# Shaping a minibinder for a coiled-coil protein

A lone phenylalanine is the only aromatic residue at this largely helical site, where many side chains are charged. The target is a coiled coil domain-containing protein from Methanomicrobiales, possibly just one domain of it, and the binder has 91 residues.

Target sequence: MTARTAYEEKIQAQFEEFTAEIEKLKDKARTAKEQAQVDYADQIRDLEALRDDLEKQFETFRASGDEAWDEVRQGLDKAAGELGRALDRALVKLKGL

Starting binder: HHLTRAERIAQLQRRIRNAQLNKKIVMLIYDQRIKRFQARIAAKGTSKKDLKKYKISLENAQEMRAERRADYNQLLVSLRRQLAAAQASPS

Predicted structure:
């Protein structure tokens, strides 16, 4: 199978995992004390914005031709990295409780 | 209005300790995630479609773990170099 197809499957799996982790954070925030809900609200909003950006870039990748996909891939890798690091920081804050 | 030498050293020491602690927490998070995917892959009756998905997710988690470990290691190297420089500065 092609490198493009393997990459697409990798990103799809990452996107699904990021989405699941964000939903877990939202569930924890919903059941947290009111002060903690305030502390997490901005982080969740930022995570959802980064997820939406990643989704838009993934759609661009799917529409790209074979020659152009590698350039679009670089932007997509950056967006996935940013979301992953932001999610890790949010999880550290939650676990450090 | 700049930090004193002693204040700069203390600040760097705190940043190093925090980076070490955050590294441990992040590695634990990924280790737990990796263990969950490994268990799903080993589970009897896992469908062929789910098995493929879990193997990709395992590889992604392992790659992200390695990237985060490298990120923290680079941060710690940088902070330790800054600390050494601050300790060597004239007071």
């Amino acid at each position: 199978m092609t490198a493009r197809t393997a990459y697409e499957e990798k990103i799809q799996a990452q996107f699904e995992e990021f989405t699941a982790e964000i939903e877990k954070l939202k569930d924890k925030a919903r059941t947290a004390k009111e002060q903690a809900q305030v502390d997490y609200a901005d982080q969740i909003r930022d995570l959802e914005a980064l997820r939406d950006d990643l989704e838009k870039q993934f759609e661009t990748f799917r529409a790209s031709g074979d020659e152009a996909w590698d350039e679009v891939r670089q932007g997509l890798d950056k967006a996935a990295g940013e979301l992953g690091r932001a999610l890790d920081r949010a999880l550290v804050k939650l676990k450090g409780l | 209005h700049h930090l004193t030498r002693a204040e700069r050293i203390a600040q760097l020491q705190r940043r190093i300790r925090n980076a070490q602690l955050n590294k441990k927490i992040v590695m634990l998070i990924y280790d737990q995630r990796i263990k969950r995917f490994q268990a799903r892959i080993a589970a009897k009756g896992t469908s062929k479609k789910d098995l493929k998905k879990y193997k990709i997710s395992l590889e992604n988690a392992q790659e992200m773990r390695a990237e985060r470990r490298a990120d923290y290691n680079q941060l710690l190297v940088s902070l330790r170099r800054q600390l050494a420089a601050a300790q060597a500065s004239p007071s």

All structures and binding changes here are a computer model's predictions, not laboratory observations. Each mutant is made from the running best and compared with it, and every mutation is in the binder.

## Arginine 68 to aspartate

Problem: What does reversing this charge in helix 2 do?

Solution: It is predicted to destabilize the complex severely. Arg68 rests against the target's Arg85 despite their like charges, whereas the mutant cannot be placed reliably. Arginine's length and shape may matter more than that repulsion, and it stays.

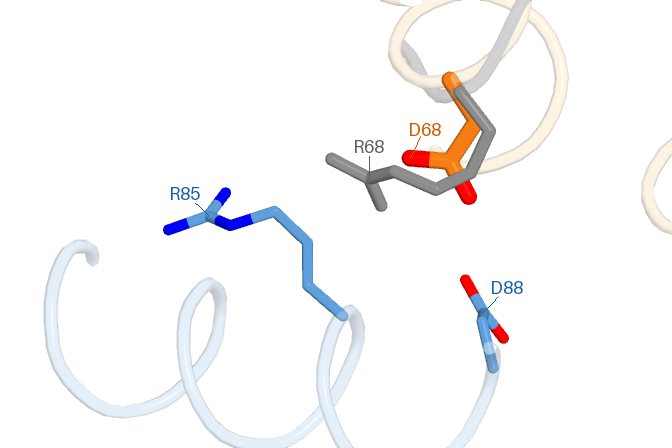
Arginine 68 to aspartate, overlaid on the earlier design's pose near Arg85 and Asp88, with the old side chain gray, the new one orange and target residues blue. Here and below, any dashes link polar atoms that lie close in one sampled model; a bond that most other predictions lack is treated as absent in the text.

## Isoleucine 25 to glutamate

Problem: Can an acid replace this hydrophobic residue in helix 1?

Solution: The mutation is expected to enhance affinity. Ile25 touches the target's Val92, while Glu25 also reaches its Lys95, which the binder's Ile29 releases. A nearby positive charge plausibly suits glutamate, although no salt bridge appears. This becomes the running best.

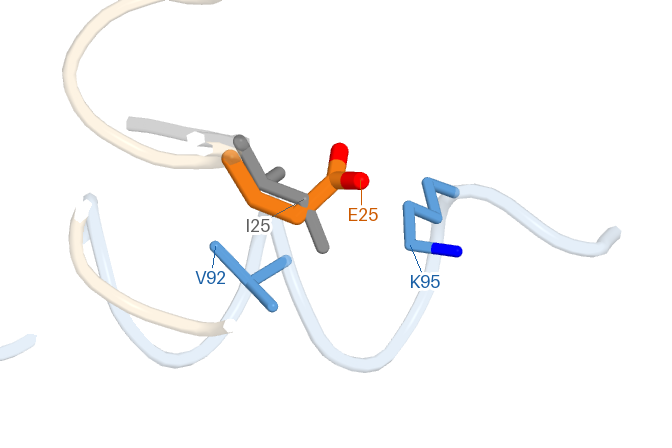
Isoleucine 25 to glutamate, with the target's Val92 and Lys95.

## Arginine 33 to histidine

Problem: Will histidine serve here in helix 1?

Solution: The mutant scores far below the running best. Arg33 forms a salt bridge with the target's Glu21, and with histidine no dependable pose emerges. Shorter and mostly neutral, histidine probably cannot sustain that pairing.

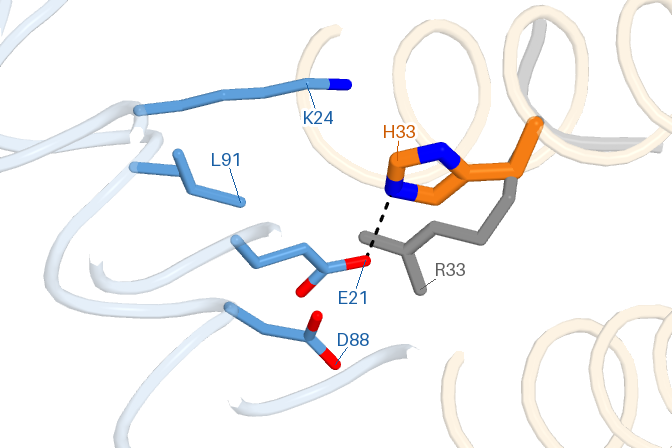
Arginine 33 to histidine, with the target's Glu21, Lys24, Asp88 and Leu91.

## Threonine 46 to valine

Problem: Does removing a hydroxyl from this loop matter?

Solution: Predicted binding is essentially unchanged. Neither residue holds a lasting contact with the target, and Thr46 remains.

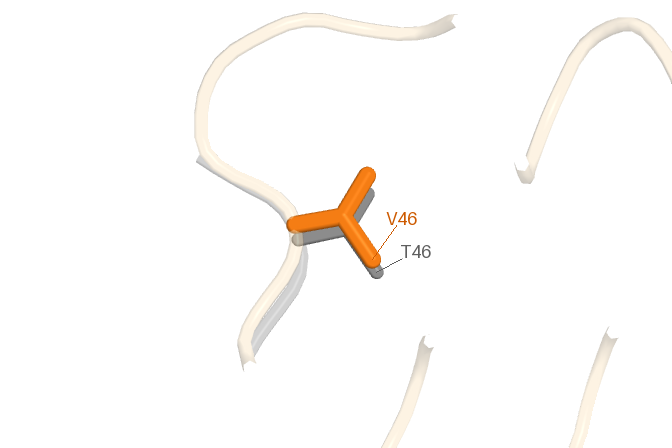
Threonine 46 to valine, with no target residue near enough to draw.

## Asparagine 60 to aspartate

Problem: What follows when this amide in helix 2 becomes an acid?

Solution: The mutation is predicted to weaken binding sharply. Asn60 hydrogen-bonds to the backbone of the target's Lys10 and lies against its Gln14, but the mutant finds no convincing placement. Aspartate has a similar shape yet cannot donate a hydrogen bond, which may be the reason.

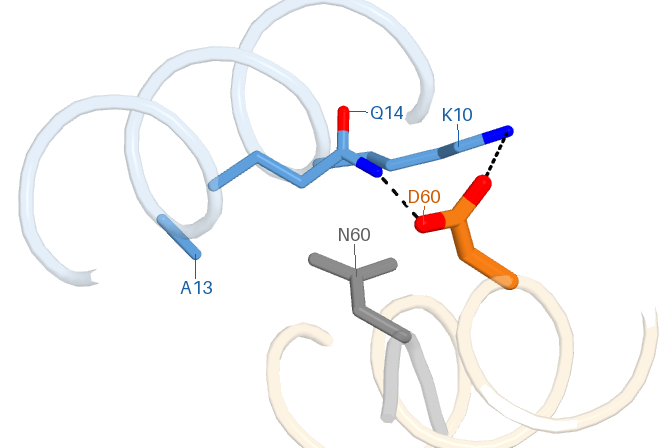
Asparagine 60 to aspartate, with the target's Lys10, Ala13 and Gln14.

## Arginine 36 to lysine

Problem: Are these basic residues interchangeable at this spot in helix 1?

Solution: The mutant scores about level with the running best. Arg36 pairs with the target's Glu21 but sits near its like-charged Lys24. Lys36 does neither, so loss and relief may cancel. The binder's Phe37 also leaves the target's Glu17. Arg36 is kept.

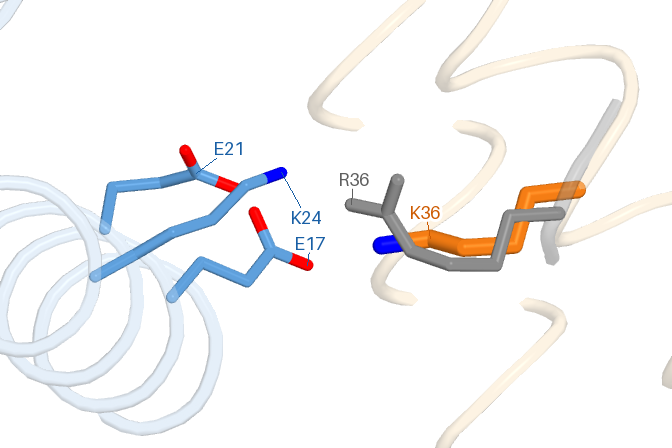
Arginine 36 to lysine, with the target's Glu17, Glu21 and Lys24.

## Glutamate 63 to histidine

Problem: How does a ring compare with this acid in helix 2?

Solution: Histidine is expected to reduce affinity. Glu63 forms a salt bridge with the target's Lys10, while His63 has no steady partner. The binder's Arg33 and Arg36 also lose their bridges to the target's Glu21, so the cost may extend beyond the missing charge. Glu63 stays.

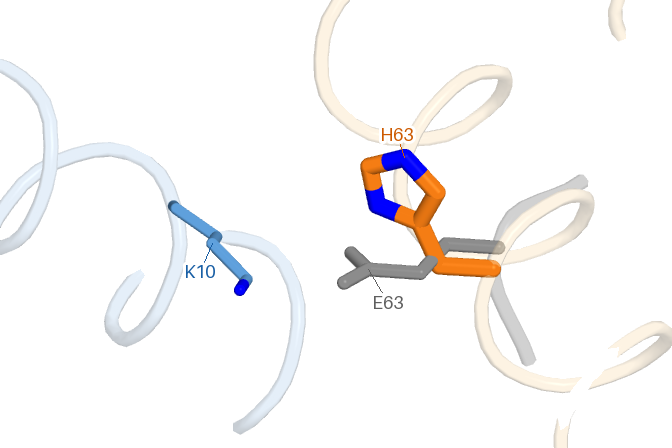
Glutamate 63 to histidine, with the target's Lys10.

## Glutamate 25 to glutamine, arginine 40 to isoleucine, aspartate 71 to asparagine

Problem: What happens when these charges, spread over both helices, are neutralized together?

Solution: The mutant scores far below the running best. Beforehand, Glu25 meets the target's Val92 and Lys95, Arg40 grazes its Glu17, and Asp71 brushes its Arg85. Afterward the pose is uncertain, and no single mutation can be blamed. None is retained.

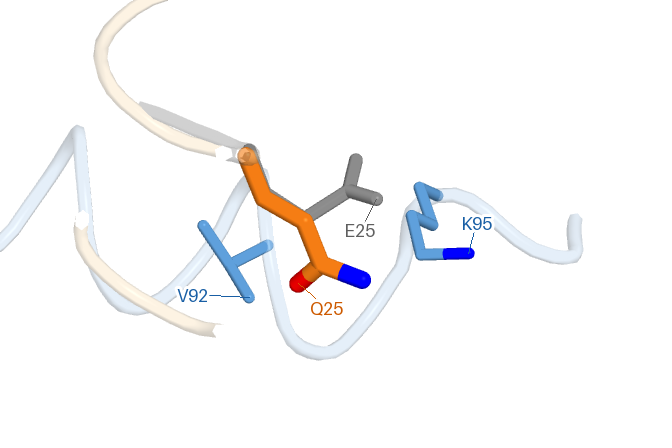
Glutamate 25 to glutamine, with the target's Val92 and Lys95.

## Arginine 68 to lysine

Problem: Is a different positive side chain enough here?

Solution: Lysine is predicted to destabilize the complex greatly. In the running best, Arg68 lies against the target's Arg85 and bridges to its Asp88, but the mutant has no reliable pose. Since aspartate also fares badly, the position seems to need arginine's flat guanidinium group, which can stack and donate hydrogen bonds.

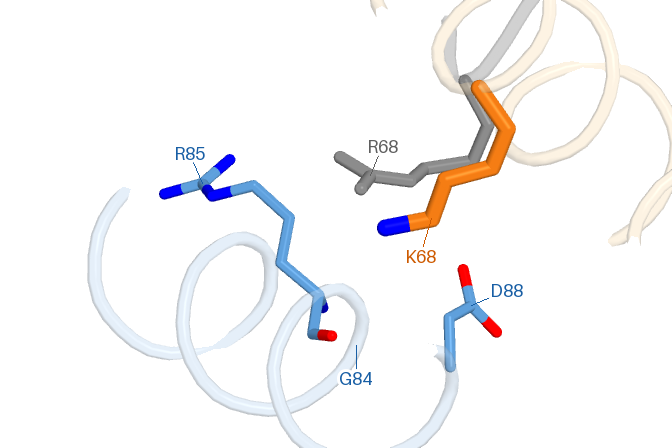
Arginine 68 to lysine, with the target's Gly84, Arg85 and Asp88.

## Methionine 64 to glutamine

Problem: What does a polar residue of similar length do here in helix 2?

Solution: Expected affinity hardly moves. Met64 nestles against the target's Phe18, while Gln64 only skims that ring and the target's Gln14. Close hydrophobic packing seems optional, and Met64 remains in the running best.

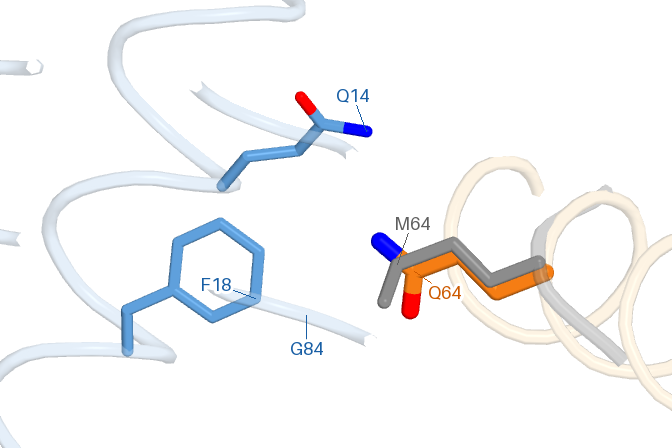
Methionine 64 to glutamine, with the target's Gln14, Phe18 and Gly84.

## Alanine 61 to tyrosine

Problem: Is there room for an aromatic ring at this point in helix 2?

Solution: The mutation is predicted to strengthen binding. Ala61 makes no lasting contact, whereas Tyr61 both leans on the target's Glu17 and hydrogen-bonds to it. The ring probably supplies reach and the hydroxyl a partner for the acid. Tyr61 is carried forward.

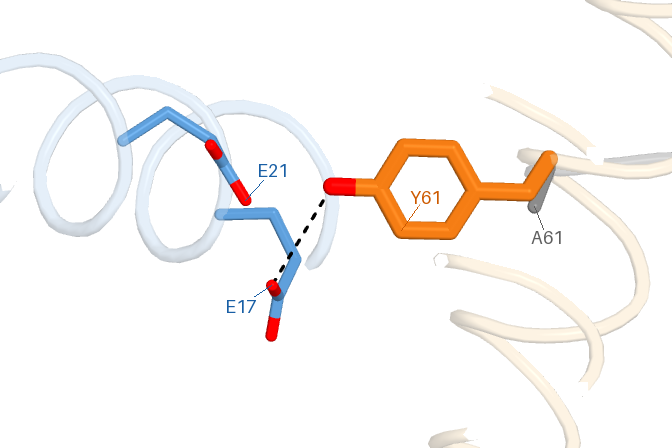
Alanine 61 to tyrosine, with the target's Glu17 and Glu21.

## Histidine 1 to serine, tyrosine 30 to lysine, methionine 64 to glutamine

Problem: How do mutations at the chain's start and in both helices combine?

Solution: Together they are predicted to stabilize the complex. In helix 1, Tyr30's hydrogen bond and packing with the target's Asp88 give way to a salt bridge from Lys30. Position 1 stays out of contact, and Gln64 again loosens the packing on the target's Phe18. The binder's Arg33 and Arg36 lose bridges to the target's Asp88 and Glu21, respectively.

Lys30 is a plausible contributor, but it is not tested alone. All three mutations enter the running best.

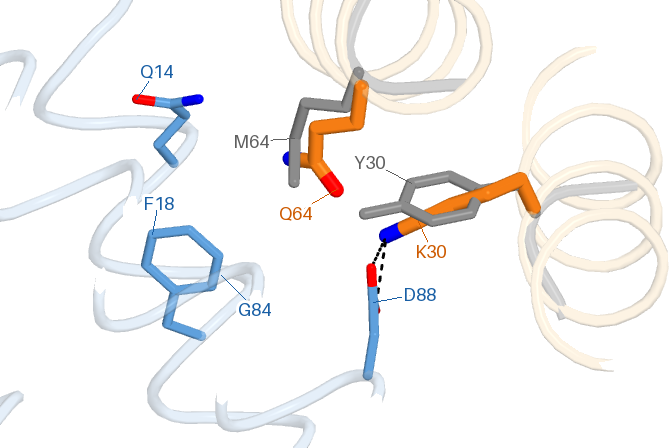
Tyrosine 30 to lysine and methionine 64 to glutamine, with the target's Gln14, Phe18, Gly84 and Asp88.

## Arginine 36 to isoleucine, phenylalanine 37 to threonine, aspartate 71 to alanine

Problem: What is the effect of smaller side chains at these positions?

Solution: The combination is expected to reduce affinity. Arg36 sits near the target's Lys24, Phe37 covers its Glu17, and Asp71 grazes its Arg85, but no replacement keeps a steady contact. The binder's Glu25 gains a bridge to the target's Lys95, while its Lys53 and Ile56 release the target's Glu16 and Ala13. The cause cannot be narrowed to one mutation, and all are dropped.

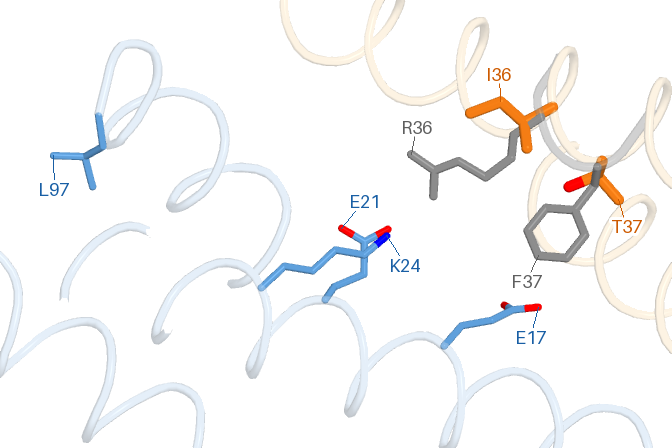
Arginine 36 to isoleucine and phenylalanine 37 to threonine, with the target's Glu17, Glu21, Lys24 and Leu97.

## Glutamine 64 to serine

Problem: Can a shorter polar residue fill this position?

Solution: Serine is predicted to weaken binding greatly. Gln64's light touch on the target's Gln14 and Phe18 disappears. The binder's Lys53 loses the target's Glu16, while its Glu25 bridges to the target's Lys95. Methionine and glutamine fare alike, which suggests that length matters, though these contacts hardly explain so large a drop. Gln64 stays.

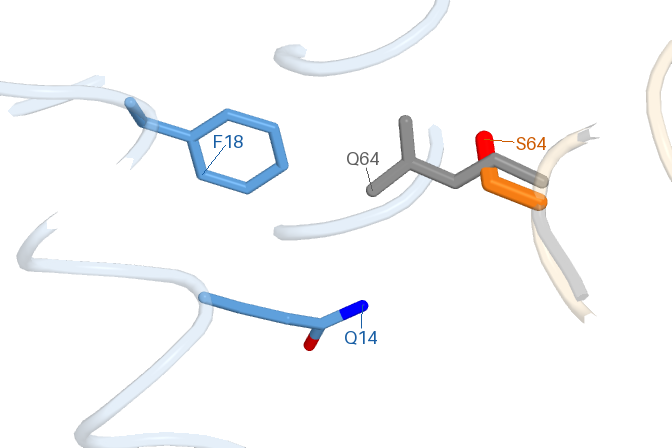
Glutamine 64 to serine, with the target's Gln14 and Phe18.

## Phenylalanine 37 to leucine

Problem: Can an aliphatic residue stand in for this ring in helix 1?

Solution: The mutant scores below the running best. Phe37 lies on the target's Glu17, which Leu37 does not hold. The binder's Ser57 gains a hydrogen bond to that glutamate and its Arg68 settles against the target's Asp88, but its Ile56 leaves the target's Ala13. The broad ring may help seat the binder, although the lysine 36 mutant loses the same Glu17 contact without evident cost. Phe37 is kept.

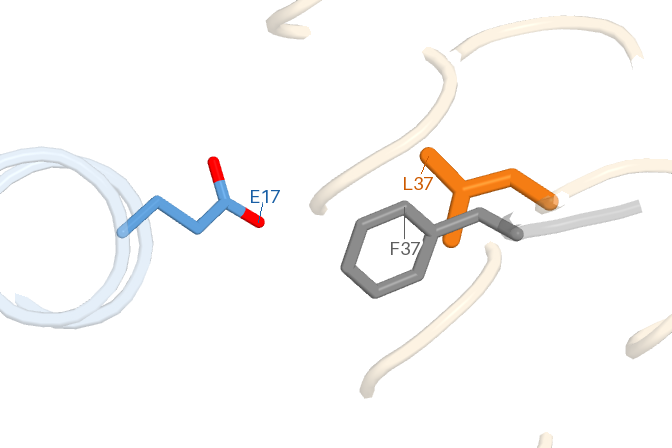
Phenylalanine 37 to leucine, with the target's Glu17.

## Lysine 52 to tyrosine

Problem: How does tyrosine compare with this lysine in helix 2?

Solution: Predicted affinity stays about the same. Lys52's salt bridge to the target's Glu9 becomes a hydrogen bond with packing, perhaps an even trade, while the binder's Ile56 slips off the target's Ala13. Lys52 remains.

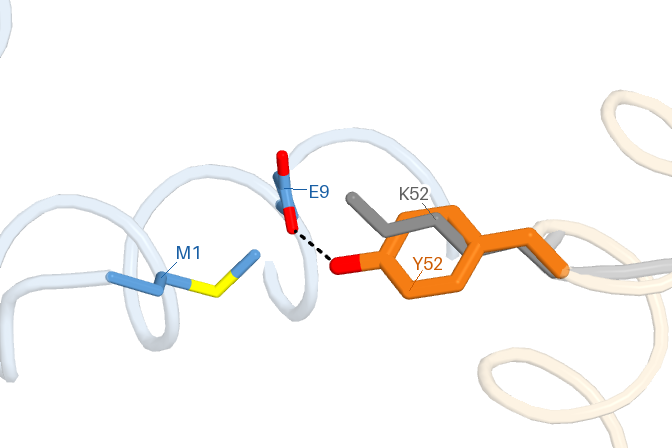
Lysine 52 to tyrosine, with the target's Met1 and Glu9.

## What this target wants from a binder

The overall best carries Ser1, Glu25, Lys30, Tyr61 and Gln64. It scores far above the starting binder, and its interface is predicted with confidence.

Final binder: SHLTRAERIAQLQRRIRNAQLNKKEVMLIKDQRIKRFQARIAAKGTSKKDLKKYKISLENYQEQRAERRADYNQLLVSLRRQLAAAQASPS

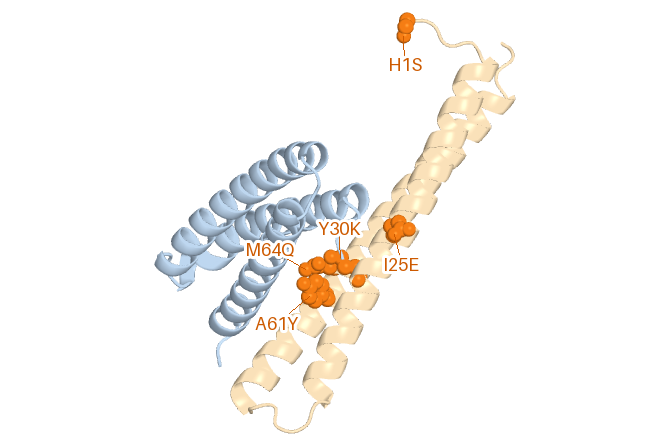
The final complex, with the target pale blue, the binder pale orange and side chains that differ from the start as orange spheres.

In helix 1, the predictions favor arginine at 33 for the target's Glu21, phenylalanine at 37 against its Glu17, and glutamate at 25 beside its Val92. Lysine at 30 pairs with the target's Asp88, though its support comes only from a combined mutant.

In helix 2, they favor asparagine at 60 for the backbone of the target's Lys10, glutamate at 63 for that lysine's charge, and tyrosine at 61 for the target's Glu17. Position 64 seems to need a long side chain near the target's Phe18, and position 68 an arginine beside its Arg85 and Asp88. Binder positions 36, 46 and 52 tolerate the single mutations tried.

The predictions disfavor histidine at 33 or 63, leucine at 37, serine at 64 and aspartate at 68. They also warn against swaps that merely look conservative, notably aspartate at 60 and lysine at 68.